The target is YaaL from Exiguobacterium: MKWFRKSLRDDYDQRLLTELLEAKAKFESKRRMLEVSIEDTGELAAQVKQAEALYFFYLKEAKKRNVSLSSLRS

The starting antibody Fv, numbered sequentially along each of VH and VL: VH: EVQLVQSGAEVKKPGSSVKVSCKASGGNFLLYTISWVRQAPGQGLEWMGGILSLLETINYAQKFQGRVTITADESTSTAYMELSSLRSEDTAVYYCARNPITKDDPVVSWGQGTLVTVSS VL: NFMLTQPHSVSESPGKTVTISCTRSSGSIRDSYVYWYQQRPGSAPTTVIYRGDKRPSGVPDRFSGSIDSSSNSASLTISGLKTEDEADYYCQSYDSSTGAAVFGGGTKLTVL

The predicted pose of the binder on its target:
């Protein structure tokens, strides 16, 4: 019982960490593209804001769930 | 596969500060907690604190709260530990250790250690 | 917060089996993973058991880790003792509420 419930939480938290990592990379990549753009386009700026919002959503969710602490549980 | 290389030994005077670096190679730096652990001569291992850059979280042992500062530079995969207001009791070997936060990467790895000697 | 208590020293003859205990003072030993480190004199620690009972590549299968909920303890068992196993051994776990690491006091293993 206890092992089974712990295993399910660990799987969710591992997926959340994966999504957070991917969102961080995407945000940083798009932000760098905007920084080197010769012409400031509204589309690229909007994409940066969307990627930023997703990244911070996952970051807040991971912090709220204490994901680093749940990865330490046996 | 993962290697932790620490900065060289230091000799310090009481009241000064020391900053030790720990460069991690291999793996994804964001998927590890970097911990700092010290060992005074003839003594056991004592945890000082750790950092997880992915979540922007830093934990300090209560004993060191206010004297220790742990930081990291993701772009160079390097963690730092700075200990201030040094005293002779801080003479120790300082280790960094890498603890993965995912279940896919099993290995806790240790740096080679950095001797910090505090003497007048 | 809690403490991890280890015997100060253990000794046993080559070829025999030794068990080093690591008892958690409060809360459950199962609340967080237990790690075991070997430290030979003058060297950095190395991991011999991670996440309770798993061995890193290169660690002999004569090293094993276990958890006993009834005694609220973890154990490192070394069978077929060799003189090269003579070292200090530390258990380590985490306070799951804060993420702080907690080390046992260490055990000196002597192989007679």
């Amino acid at each position: 019982m206890k092992w089974f419930r712990k295993s399910l939480r660990d799987d969710y938290d591992q997926r959340l960490l994966t999504e957070l990592l991917e969102a961080k990379a995407k945000f940083e990549s798009k932000r760098r593209m905007l920084e080197v753009s010769i012409e400031d386009t509204g589309e690229l700026a909007a994409q940066v804001k969307q990627a930023e919002a997703l990244y911070f959503f996952y970051l807040k969710e991971a912090k709220k769930r204490n994901v680093s602490l749940s990865s330490l549980r046996s | 596969e993962v290697q932790l290389v620490q900065s060289g030994a230091e000799v310090k005077k009481p009241g000064s500060s020391v900053k030790v670096s720990c460069k991690a190679s291999g793996g994804n730096f964001l998927l590890y907690t970097i911990s700092w652990v010290r060992q005074a001569p003839g003594q056991g291992l004592e945890w000082m604190g750790g950092i997880l850059s992915l979540l922007e979280t830093i934990n300090y042992a209560q004993k060191f709260q206010g004297r220790v500062t742990i930081t990291a530079d993701e772009s160079t995969s390097t963690a730092y530990m700075e200990l201030s207001s040094l005293r002779s009791e801080d003479t120790a070997v300082y280790y960094c250790a890498r603890n993965p936060i995912t279940k896919d990467d099993p290995v806790v790895s240790w740096g080679q250690g950095t001797l910090v000697t505090v003497s007048s | 917060n809690f403490m991890l208590t280890q015997p100060h020293s253990v000794s046993e003859s080559p070829g025999k089996t030794v068990t080093i205990s690591c008892t958690r003072s409060s809360g459950s030993i199962r609340d967080s993973y237990v790690y075991w480190y070997q430290q030979r004199p003058g060297s950095a620690p190395t991991t011999v058991i991670y996440r309770g009972d798993k061995r890193p590549s290169g660690v002999p299968d004569r090293f094993s880790g276990s958890i006993d909920s009834s005694s609220n303890s973890a154990s490192l068992t070394i069978s077929g003792l060799k003189t090269e196993d003579e070292a200090d051994y530390y258990c380590q776990s985490y306070d799951s509420s804060t993420g702080a690491a907690v080390f046992g006091g260490g055990t000196k293993l002597t192989v007679l």

All structures and binding effects described here are predictions, and none has been measured.

## Mutant 1

The changes are VH N28→G + VL Y33→L + VL Y94→R. VH N28 only grazes target L21, but both tyrosines rest on target L72, and Y33 also covers R73 and S74. The combination is predicted to be severely damaging. No reliable bound structure emerges, so contacts cannot explain it, though losing two rings around L72 is a plausible cause.

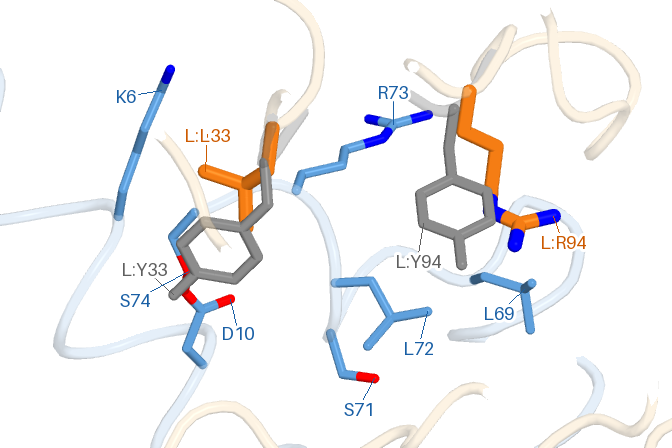
VL Y33→L + VL Y94→R near target L72, R73 and S74, with old side chains gray, new ones orange and target residues blue. Each close-up shows one of several predicted models, with close polar atoms joined by dashes; the description keeps to bonds found in a majority of the models.

## Mutant 2

VH L54→Y + VH L55→I alters neighbouring CDR-H2 leucines, the first lying against target L20 and L21, the second against S68. The modelled interaction gets far weaker. Again the Fv cannot be placed with confidence. Tyrosine may be too bulky here, or isoleucine's branching may strain the loop.

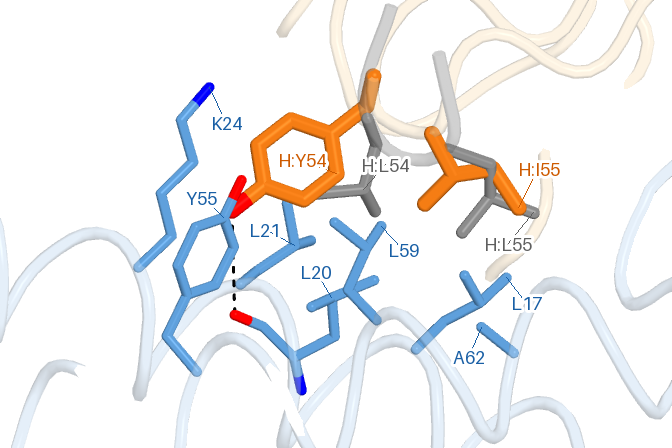
VH L54→Y + VH L55→I near target L20, L21, Y55 and L59.

## Mutant 3

VH T57→E replaces a CDR-H2 threonine that has no lasting contact with the target. The change is predicted to be advantageous and is carried forward. The glutamate hydrogen-bonds to target S68, probably because its longer side chain spans a gap that threonine cannot.

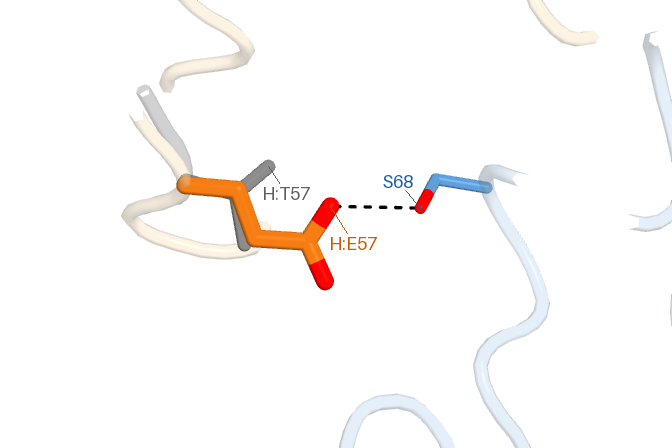
VH T57→E beside target S68.

## Mutant 4

VL S32→D + VL Y33→W lies in CDR-L1, facing the target's last residues, L72, R73 and S74. The serine brushes them, while the tyrosine covers them and pairs its backbone with that of L72. This mutant underperforms the best design so far in silico.

VL D32 forms a salt bridge with target R73, but W33 lets go of L72 and the Fv shifts, breaking the hydrogen bonds from VH E57 to target S68 and VH K103 to target Q14. The new charge pair apparently fails to repay those losses.

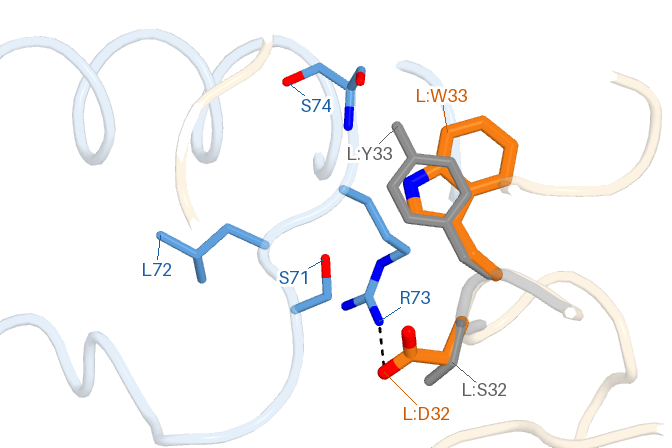
VL S32→D + VL Y33→W near target S71 to S74, with the old binder superposed on the new pose.

## Mutant 5

Next comes VH I101→V + VL Y33→W. The CDR-H3 isoleucine touches target L17 and bonds through its backbone to Q14, and the tyrosine lies over the target's tail. The pair is predicted to stabilize the complex, and both changes are kept.

VH V101 gives up target L17 but holds Q14. VL W33 retains the tyrosine's contacts and adds hydrogen bonds to the backbone of target S71 and R73, while VL D31 pairs backbones with target S74. A better-secured tail seems the likely benefit, though neither change is tested alone.

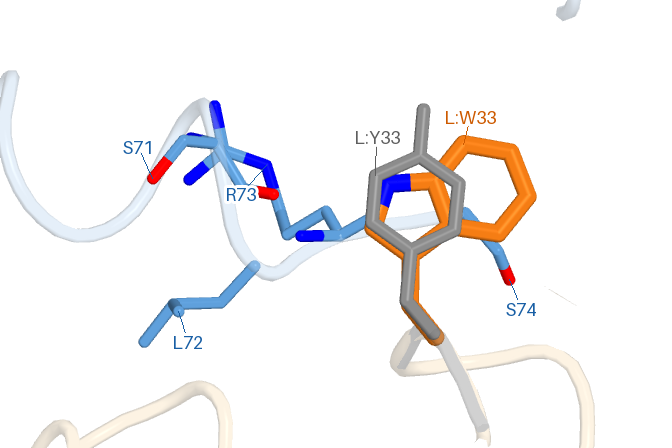
VL Y33→W with target S71, L72, R73 and S74.

## Mutant 6

In VH L31→G + VL S96→E, the outgoing CDR-H1 leucine sits on target L21 and the CDR-L3 serine on target R73. The result is predicted to be very harmful. The glycine scarcely reaches L21, VH L30 loses that contact too, and the glutamate finds no stable partner. Uncovering a hydrophobic side chain is probably costly, but the VL change may share the blame.

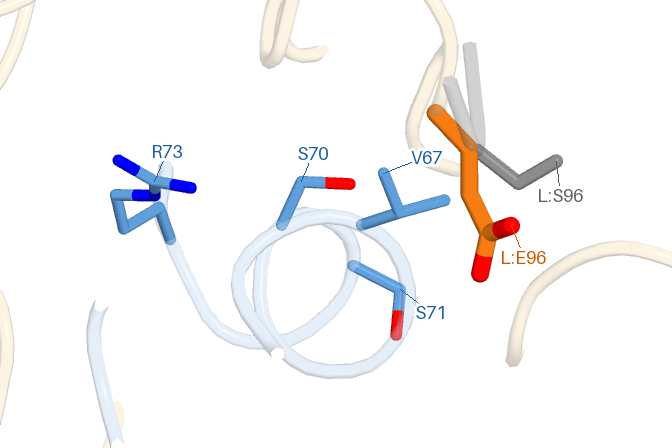
VL S96→E near target S70, S71 and R73.

## Mutant 7

VH V101→I + VH K103→N changes two CDR-H3 residues whose backbones bond to target Q14, with the lysine also leaning against it. The pair is predicted to be tolerated, with no real gain, and is not kept. Both bonds survive, and I101 regains target L17. Main-chain bonding may explain why different side chains serve here.

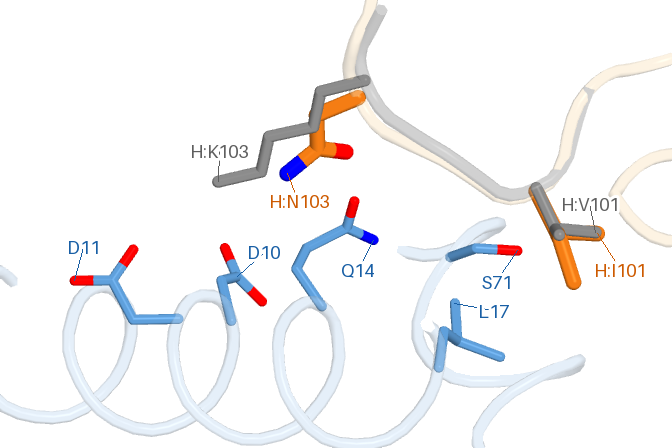
VH V101→I + VH K103→N near target D11, Q14 and L17.

## Mutant 8

This mutant is VH V101→I + VH P106→D + VL S32→V. V101 bonds to target Q14, P106 has no persistent contact, and S32 skims the target's tail. The modelled interaction weakens.

VH I101 touches target L17, but its backbone now bonds to S71 instead of Q14. VL V32 meets target L72, and VH D106 stays unengaged. Removing the proline may loosen CDR-H3, although the three effects cannot be separated.

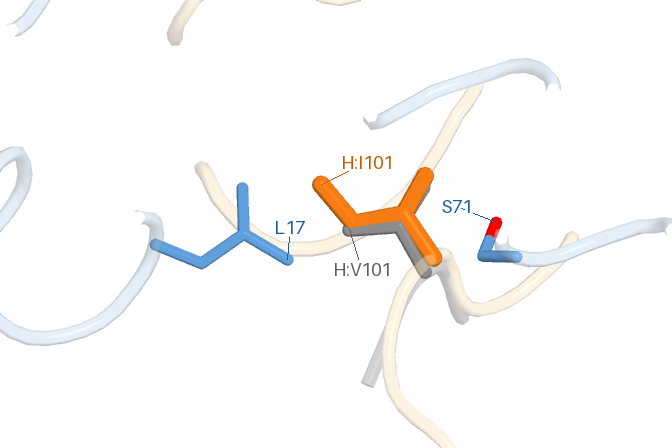
VH V101→I with target L17 and S71.

## Mutant 9

VL Y94→L swaps the CDR-L3 ring resting on target L72 for an aliphatic side chain. It is predicted to destabilize the complex. The leucine still reaches L72, but the backbone bond between VL D31 and target S74 disappears. A broad, flat ring may be better at positioning the tail against CDR-L1.

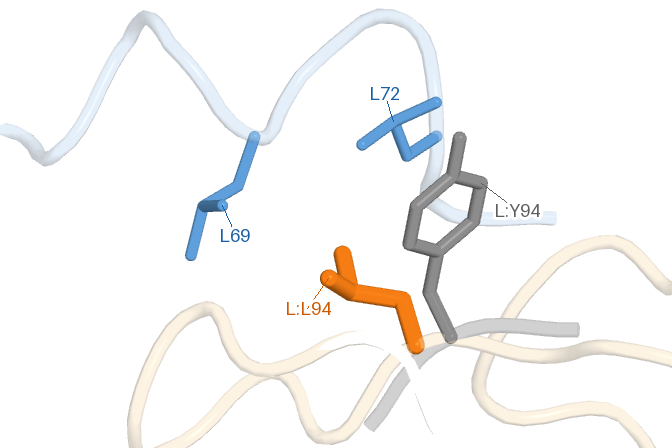
VL Y94→L beside target L69 and L72.

## Mutant 10

VH T33→V + VH E57→T + VH V101→I alters a CDR-H1 threonine with no regular partner, along with the residues bonded to target S68 and Q14, respectively. The set is predicted to be harmful.

V33 makes no steady contact, T57 loses the S68 bond, and I101 touches target L17 and S68 while bonding to S71. Since glutamate at VH 57 helps on its own in mutant 3, its removal probably accounts for part of the decline.

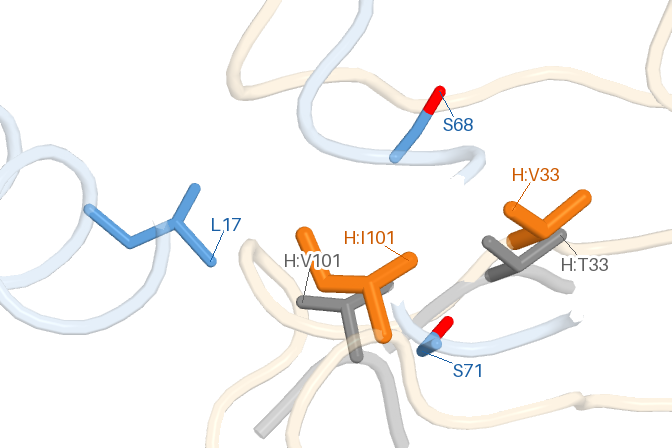
VH T33→V + VH V101→I near target L17, S68 and S71.

## Mutant 11

The changes here are VH K103→R + VL S32→W + VL Y94→F. The lysine engages target Q14, the serine hardly meets the tail, and the tyrosine lies on target L72. The mutant outperforms the best design so far in silico, and all three changes go forward.

VH R103 keeps Q14 and adds a salt bridge to target D11. VL W32 spreads over target L69, L72 and R73, with a backbone bond to S74. VL F94 still covers L72, suggesting that the hydroxyl is dispensable. Both the charge pair and the added burial could contribute.

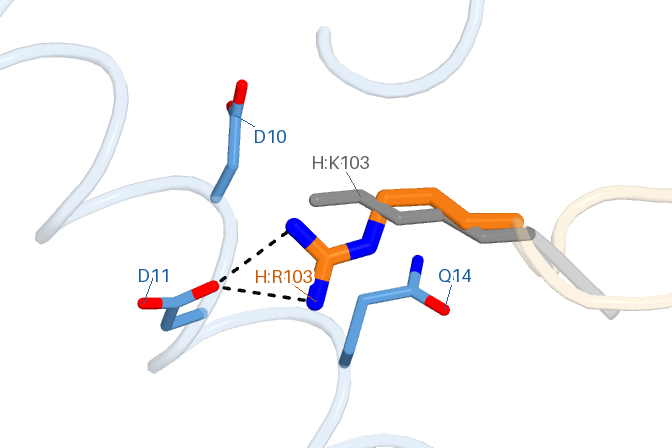
VH K103→R with target D10, D11 and Q14.

## Mutant 12

VH L31→F + VL D31→Q replaces a leucine touching target L21 and an aspartate whose backbone pairs with target S74. Together they are predicted to be damaging. The phenylalanine reaches target L17 as well as L21, and the glutamine preserves the pairing, but VL W32 loses its bond to S74. With gains as well as a loss, the contacts give no clear explanation.

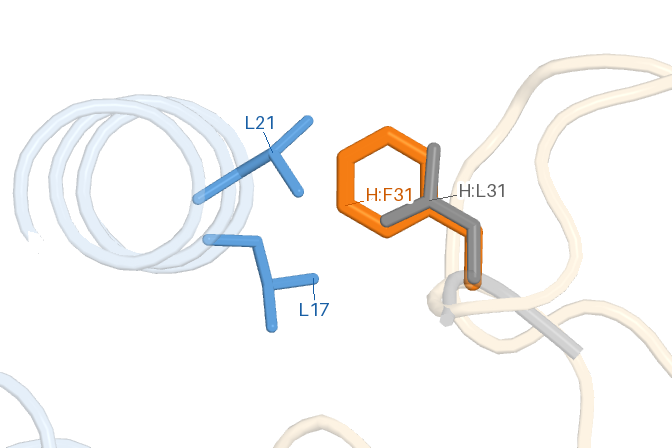
VH L31→F beside target L17 and L21.

## Mutant 13

In VH N28→F + VH L55→V + VL T98→L, the asparagine and threonine lightly touch target L21 and L69, respectively, while the backbone of L55 bonds to target K63. The modelled interaction becomes much weaker.

VH F28 settles on target L20, L21, K24 and Y55, VH V55 touches K63 without the bond, and VL L98 meets L69. Meanwhile VH L30 loses target L21 and K24, and VH L54 loses L20. The new ring seems to displace leucines that already suit this patch, though the other changes may also matter.

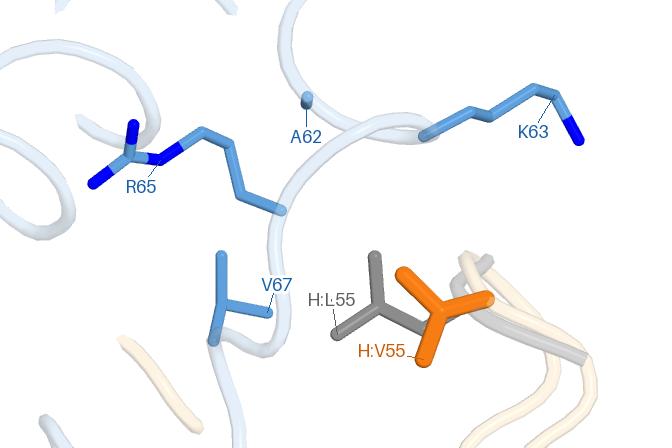
VH L55→V near target A62, K63 and V67, with the old binder superposed on the new pose.

## Mutant 14

VH T102→G + VL W32→I removes a threonine that grazes target Q14 and L17, and the tryptophan covering target L69, L72 and R73. The pair is predicted to destabilize the complex greatly. The Fv shifts, I32 has no lasting contact, G102 only brushes Q14, and VH V101 loses its bond there. Either the missing indole or a floppier CDR-H3 could be responsible.

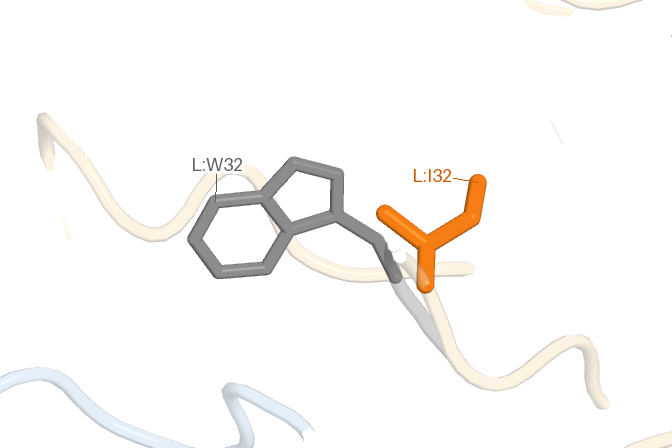
VL W32→I, with the old binder superposed on the new pose and no target residue close enough to draw.

## Mutant 15

VL W32→I now comes alone, replacing the same indole over target L69, L72 and R73. It underperforms by a wide margin in silico. The isoleucine makes only a backbone bond to target K6, while VL R30 and D31 lose their bonds to target S74 and VL W33 loses its bond to S71. The tryptophan therefore appears to hold the tail where the rest of CDR-L1 can bond to it.

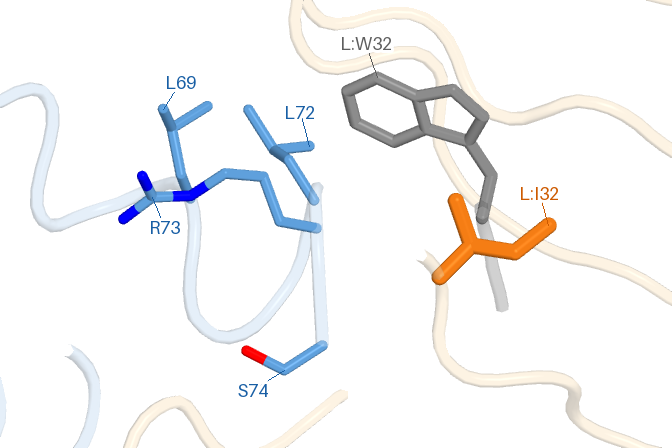
VL W32→I near target L69, L72, R73 and S74.

## What the target favors

The best design overall is mutant 11: VH: EVQLVQSGAEVKKPGSSVKVSCKASGGNFLLYTISWVRQAPGQGLEWMGGILSLLEEINYAQKFQGRVTITADESTSTAYMELSSLRSEDTAVYYCARNPVTRDDPVVSWGQGTLVTVSS VL: NFMLTQPHSVSESPGKTVTISCTRSSGSIRDWWVYWYQQRPGSAPTTVIYRGDKRPSGVPDRFSGSIDSSSNSASLTISGLKTEDEADYYCQSFDSSTGAAVFGGGTKLTVL

It carries VH T57→E + VH I101→V + VH K103→R + VL S32→W + VL Y33→W + VL Y94→F. It far outperforms the start in silico, with moderate confidence in the modelled interface.

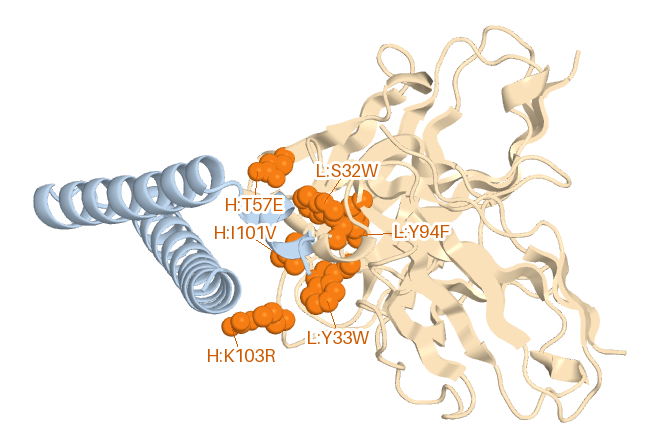
The final complex, with the target pale blue, the binder pale orange and side chains that differ from the start as orange spheres.

The predictions favor aromatic side chains around target L72 and the adjoining tail. The clearest case is tryptophan at VL 32, joined by a ring at VL 94 and, less directly supported, tryptophan at VL 33. On the heavy chain they favor glutamate at VH 57 to reach target S68, and keeping the leucines at VH 30, 31 and 54 over the target's L20 and L21 patch. VH 101 and 103 hold target Q14 through their backbones and allow some variation, with arginine at 103 also reaching D11.

The models argue against aliphatic replacements for the rings at VL 32 and 94 and, from combined changes only, against stripping or crowding the VH leucines. A new salt bridge or larger hydrophobic group looks useful only when the established contacts survive alongside it.